# Mutating a minibinder against a RidA family protein

The target was a RidA family protein from Cytophagia.

Target sequence: MKSKIVTLALLALFCFSCEMEDDDHQETSKEVTRFDREGSSILKGVKVPAGADMYFASGIVANPKDASKPAGDRERFGDTYEQSVSALKRIEEYLGEEGLSLKDVVAMKVYVAPDPLNDNKPDFDGWFKAYAEFFNNETNPNKVARSTIGVYTLVNPDMLVEVEVRAVYP

Starting binder: KKYSIEEANEYRKFRLEENLKLIKEYYEERGEEPPFSEEEIADGSAALSDYPEELQELLNELAPEKFEEFFEERQ

Folding the sequences together gives this model.
């Protein structure tokens, strides 16, 4: 009588323990977590869930604004703002080929070259204006993790900005 | 503004010519072909990140030297 009761209780405990252990697995979110930085146009950071596919884009520069202009001419590619808008539109197009959109972008590196018509200084405000038209707004409320830095040059001195993005497939 | 549009345009043309020369020399020294033609570079088909990091550094070292050369020698 005592050994039968103990055996049954042990079997019940094993069954409950197995079920509890199976139910205790952590469910991995498929969604990125965007760690906000209050009052900033960019994120503090991003957490990408395990097993998520990622798209690592190479740096992108602008298309010509007016290809009839010769190399070196200001009007061929425009200023930093105009080039930033062009580069972001190119990025949006390339992401679209992968079934992605700008809403899927999680991280960004931005390189801004000196503009002789800005006293040979990087025009960061031109870039910030363009960024605000594509991110952290009513159309795309998402912010990204971002670094923006000055460089001495890009490969073509007509280029004033180069943008590199990372995206996560939904 | 410190520099006129005409000066800026001439400077950037000068800089492109100097950058193209460095790129050509880099690949010739290695017996390799450049990944982009001079026309493709001029038309915005190439980004700096498309090139080896060593070449990116050489181009960035060249830029301030050519800025001083162009504007100091013309003044």
């Amino acid at each position: 009588m005592k050994s039968k009761i103990v055996t049954l209780a042990l079997l019940a405990l094993f069954c409950f323990s197995c079920e509890m252990e199976d139910d205790d697995h952590q469910e991995t979110s498929k969604e990125v977590t965007r760690f906000d930085r209050e009052g900033s146009s960019i994120l503090k950071g991003v957490k990408v869930p395990a097993g998520a596919d990622m798209y690592f884009a190479s740096g992108i520069v602008a298309n010509p604004k007016d290809a009839s202009k010769p190399a070196g001419d200001r009007e061929r590619f425009g200023d930093t703002y105009e080039q930033s808008v062009s580069a972001l539109k190119r990025i949006e197009e390339y992401l679209g080929e992968e079934g992605l959109s700008l809403k899927d972008v999680v991280a960004m590196k931005v390189y801004v070259a000196p503009d002789p018509l800005n006293d040979n200084k990087p025009d960061f405000d031109g870039w910030f204006k363009a960024y605000a038209e594509f991110f952290n707004n009513e159309t795309n409320p998402n912010k990204v993790a971002r670094s923006t830095i000055g460089v001495y040059t890009l490969v073509n001195p007509d280029m004033l900005v180069e943008v590199e993005v990372r995206a996560v497939y939904p | 503004k410190k520099y006129s549009i005409e000066e800026a345009n001439e400077y950037r043309k000068f800089r492109l010519e100097e950058n193209l020369k460095l790129i050509k020399e880099y690949y010739e020294e290695r017996g390799e072909e450049p990944p982009f033609s001079e026309e493709e570079i001029a038309d915005g088909s190439a980004a700096l990140s498309d090139y080896p990091e060593e070449l990116q550094e050489l181009l960035n070292e060249l830029a301030p030297e050519k800025f001083e050369e162009f504007f100091e020698e013309r003044q």

All structures and outcomes here are computed predictions, not laboratory measurements.

## Design 1: R15A + N19M + A63P

R15A + N19M + A63P scored far below the starting binder, and the complex could not be modelled reliably. In the binder's first helix, R15 had hydrogen-bonded to target T153 and N19 to the backbone of target V155. Neither replacement side chain can make such bonds. Proline may also have distorted the third helix, where A63 had rested against target Y152 and T153.

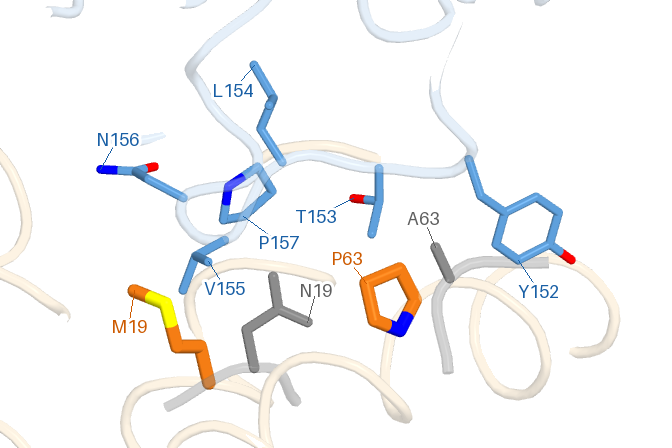
N19M + A63P near target Y152 to P157, with old side chains in gray, new ones in orange and target residues in blue. These views use one predicted model apiece and draw its polar contacts as dashes; the text follows the consensus of the predictions, so the two can differ.

## Design 2: A46I + N60I

A46I + N60I was predicted to be very harmful, leaving the binder's placement uncertain. Binder N60, in the third helix, had hydrogen-bonded to the backbone of target Y152 and T153, which an isoleucine side chain cannot do. The binder's loop residue A46 had only grazed target V61 and V155. Either mutation could have been responsible.

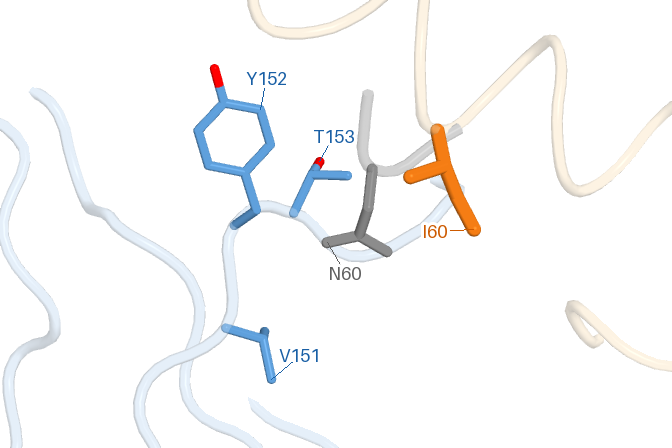
N60I beside target V151, Y152 and T153.

## Design 3: A42Y + A46L

A42Y + A46L ranked much lower than the starting binder and gave no dependable complex. Binder A42, in the second helix, had made a backbone hydrogen bond to target N156. Enlarging both alanines may have crowded the stretch that carries this bond.

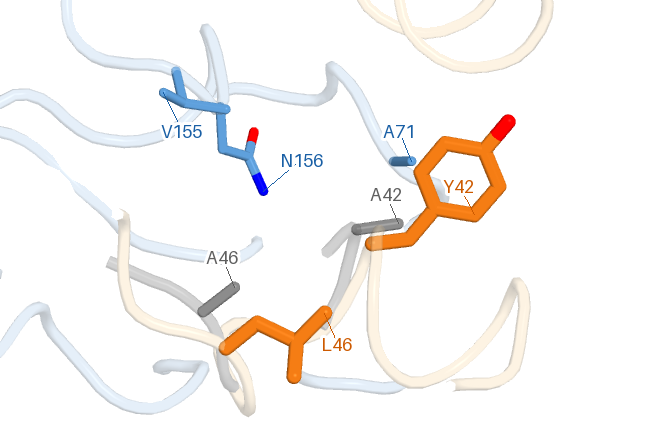
A42Y + A46L near target A71, V155 and N156.

## Design 4: A42T + A46E

A42T + A46E was a large predicted loss, again without a trustworthy binding mode. Threonine added little bulk near target N156, while glutamate brought a charge close to the nonpolar target V61 and V155. Every replacement of binder A46 had now accompanied a loss, suggesting a need for a small residue, though none was tried alone.

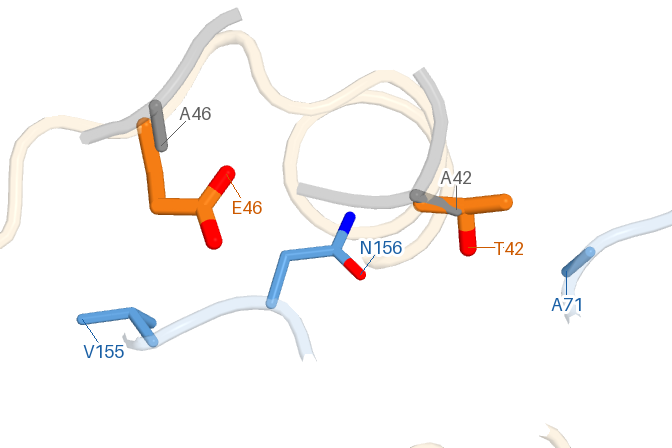
A42T + A46E near target A71, V155 and N156.

## Design 5: N9K + A63N

N9K + A63N was expected to hurt badly, and the binder could not be placed with confidence. Binder N9 had sat against target G72 and D73 and hydrogen-bonded to the backbone of target R74. Lysine may have been too long for that bond and repelled by the arginine. Asparagine might also have crowded the spot by target Y152 and T153 that binder A63 had filled.

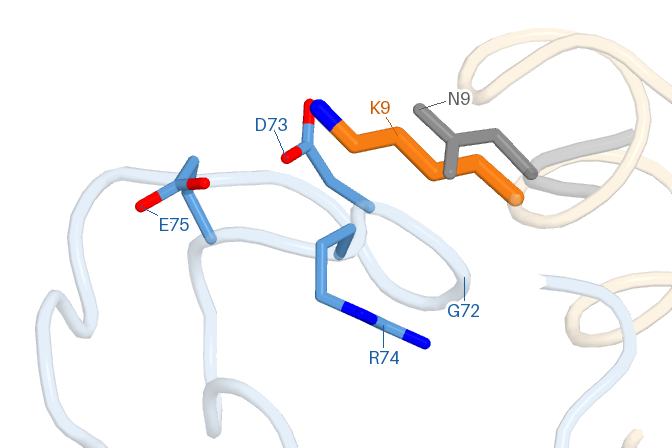
N9K laid onto the earlier design's pose, by target G72, D73, R74 and E75.

## Design 6: R15L + D43N + N60Q

R15L + D43N + N60Q scored above the starting binder and became the running best. Binder L15 gave up the hydrogen bond to target T153 but stayed against target P157, whose nonpolar ring suits leucine. In the second helix, binder N43 replaced a salt bridge to target R76 with a hydrogen bond.

Binder Q60, a longer amide, preserved the bonds to the backbone of target Y152 and T153, and binder A47 gained contact with target G59. No mutation could be credited individually.

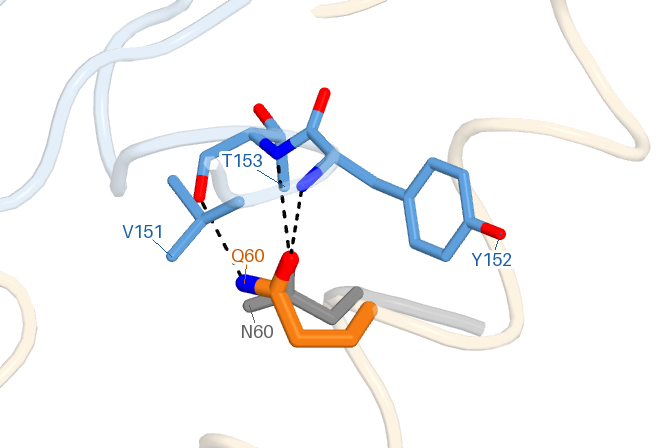
N60Q beside target V151, Y152 and T153.

## Design 7: L16R + A42L

L16R + A42L ranked far lower than the running best, with no reliable docked structure. Binder L16 had lain against target N156 and P157, so arginine may have spoiled a largely nonpolar contact. Binder A42 had only brushed target R76, F77 and N156, and leucine, like tyrosine earlier, may have been too large there.

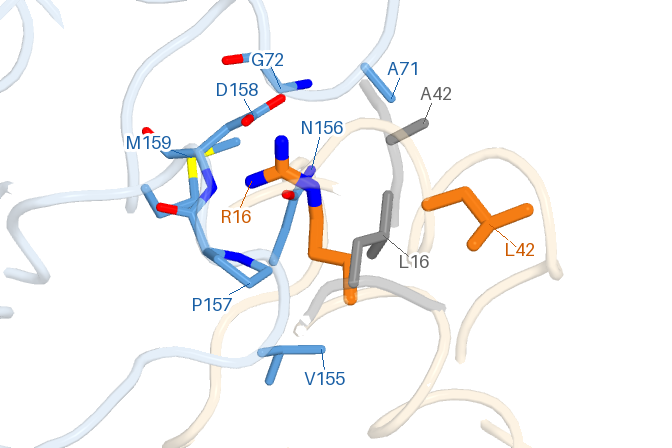
L16R + A42L laid onto the earlier design's pose, near target A71, G72 and V155 to M159.

## Design 8: R12Q + N19Q

R12Q + N19Q was predicted to be helpful, and both mutations joined the running best. Binder R12 had formed a salt bridge with target D158 but also sat near the positive target R74. Glutamine removed both the attraction and the likely repulsion, and hydrogen-bonded to the backbone of target P157.

Binder Q19 kept the bond to the backbone of target V155, added bonds to target T153 and the L154 backbone, and touched target P157. Its extra reach plausibly contributed.

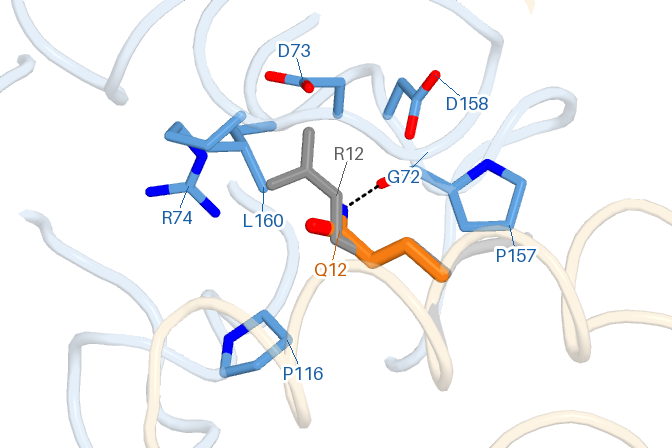
R12Q among target G72, D73, R74, P116, P157, D158 and L160.

## Design 9: Y11H + L48M

Y11H + L48M scored below the running best. In the first helix, binder Y11 had leaned on target P116, which the smaller histidine hardly reached. In the binder's loop, M48 retained leucine's contacts with target L154 and V155 and its backbone bond to target E162, and also reached target T153. The weakened proline contact was one possible cause.

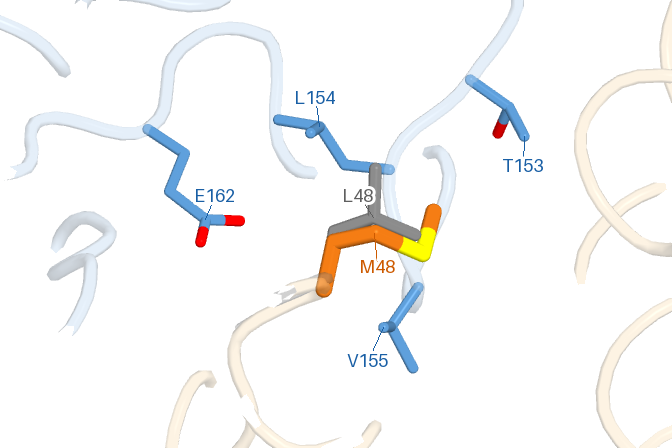
L48M near target T153, L154, V155 and E162.

## Design 10: Y11W + I41Q

Y11W + I41Q was a large predicted loss. Binder W11 still met target P116. In the second helix, binder Q41 kept the backbone bond to target N156 and added a bond to the backbone of target V155, but no longer nestled against N156.

Elsewhere, binder Q12 switched hydrogen-bond partners, and binder N9 and L16 lost contact with target G72 and N156, respectively. The new bonds apparently did not make up for the altered fit.

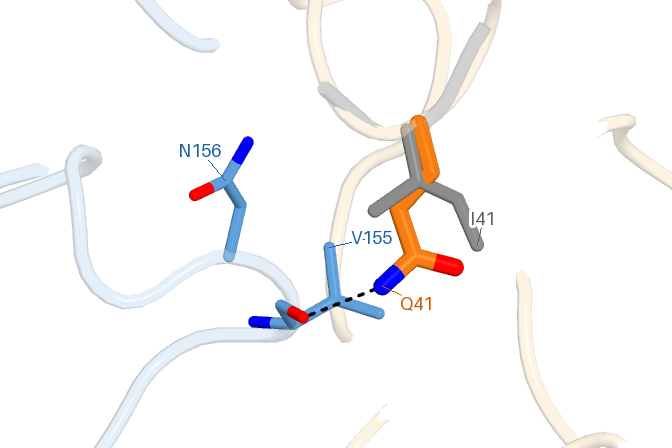
I41Q beside target V155 and N156.

## Design 11: A8I + L15F + F67L

A8I + L15F + F67L was expected to hurt severely and yielded no credible complex. Binder A8 had fitted against target P116 and L117, and binder L15 against target P157, so larger side chains may have pushed the first helix away. In the third helix, leucine removed the aromatic ring that had met target N120.

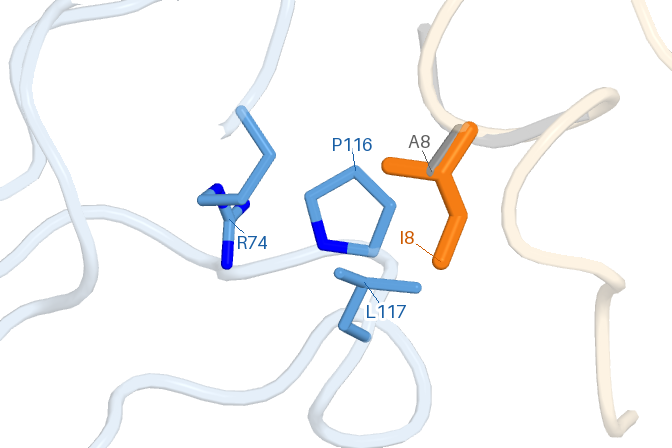
A8I laid onto the earlier design's pose, near target R74, P116 and L117.

## Design 12: Q12R + Q60N

Q12R + Q60N ranked far lower than the running best, and its binding mode was uncertain. Arginine restored a positive charge that had earlier sat near target R74, and asparagine shortened the amide serving target Y152 and T153. Yet the starting binder had carried both residues and docked, so the old contacts did not explain a loss this large.

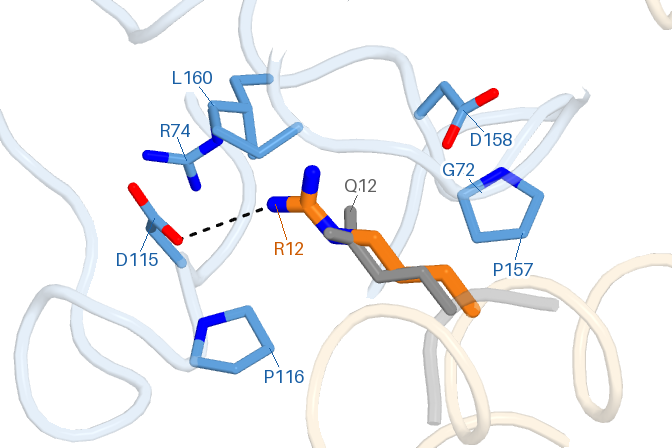
Q12R among target G72, R74, D115, P116, P157, D158 and L160.

## Design 13: Q19H + Q60G

Q19H + Q60G was predicted to be very harmful, with no convincing placement of the binder. Both glutamines had hydrogen-bonded to the target loop from Y152 to V155. A rigid histidine ring may not have reproduced the bonds of binder Q19, while glycine removed the side chain of binder Q60 and could have loosened its helix.

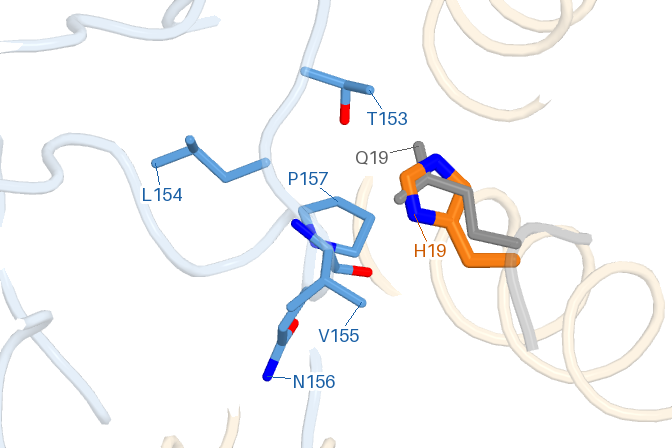
Q19H beside target T153 to P157.

## Design 14: Y11F + I23M + I41L

Y11F + I23M + I41L scored far below the running best. Binder F11 still touched target P116, and binder L41 kept isoleucine's contacts with target V155 and N156. Binder M23, in the first helix, came into fuller contact with target V155. Binder N9 lost touch with target G72, but these small shifts did not account for the drop.

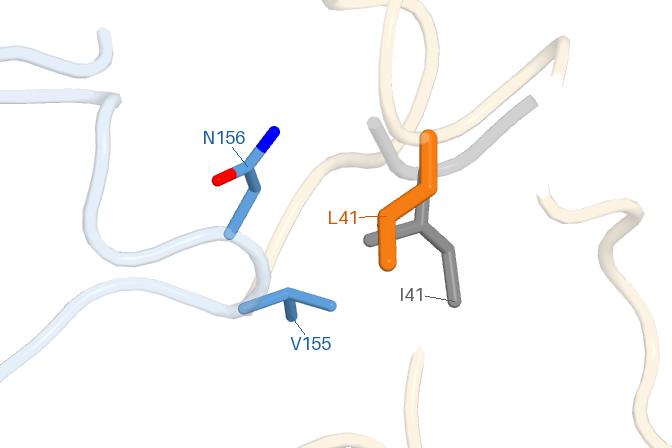
I41L beside target V155 and N156.

## Design 15: K13L + L59Y

K13L + L59Y was a large predicted loss, and no reliable complex emerged. Binder K13 had only skimmed target A71 and G72, as binder L59 had target T153. Such slight contacts offered no clear explanation, though tyrosine may have crowded the third helix.

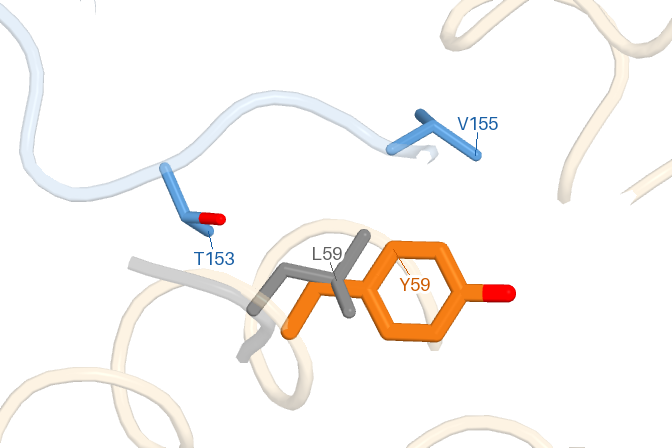
L59Y near target T153 and V155.

## Design 16: Q12H + A42T

Q12H + A42T ranked higher than the running best and replaced it. Binder H12 lay against target G72, P116 and P157, and traded the bond to the P157 backbone for one to target D158. A mostly neutral ring plausibly suited both the prolines and the nearby target R74.

Binder T42 lost alanine's backbone bond to target N156 and made only glancing contacts. Binder I5 gained contact with target R74, while binder Q19 and I41 eased away from target P157 and N156, respectively. Threonine's presence in this predicted gain pointed to A46E as the likelier problem in design 4, although the backgrounds differed.

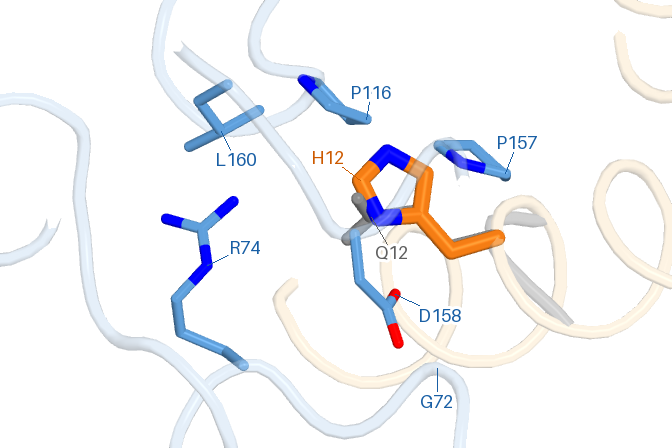
Q12H among target G72, R74, P116, P157, D158 and L160.

## The overall best

Design 16 ranked far higher than the starting binder and had a confidently modelled interface. Relative to the start, it carried R12H + R15L + N19Q + A42T + D43N + N60Q.

Final binder: KKYSIEEANEYHKFLLEEQLKLIKEYYEERGEEPPFSEEEITNGSAALSDYPEELQELLQELAPEKFEEFFEERQ

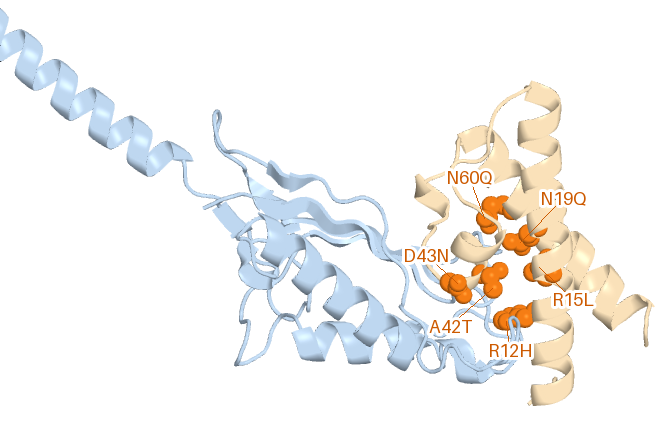
The whole final complex, with the target pale blue, the binder pale orange and side chains that differ from the start as orange spheres.

## What this target wants from a binder

The predictions favored amides that hydrogen-bond to exposed target backbone: binder Q19 and Q60 along target Y152 to V155, and binder N9 at target R74. They also favored a neutral polar residue such as histidine at binder position 12, between target R74 and D158, and accepted asparagine at 43 facing target R76.

Closely fitting, largely nonpolar side chains filled the rest: binder A8 and Y11 at target P116, binder L15 and L16 at target P157, binder I41 at target V155, and binder A63 at target Y152. Binder G44, L48 and S49 held their hydrogen bonds to target R90, E162 and G59 from start to finish.

The predictions argued against bulk at binder positions 8, 42, 46 and 63, positive charge at 9 and 16, losing the amides at 19 and 60, and even conservative swaps at 11 and 41. Because mutations always came in groups, each of these preferences remains an inference.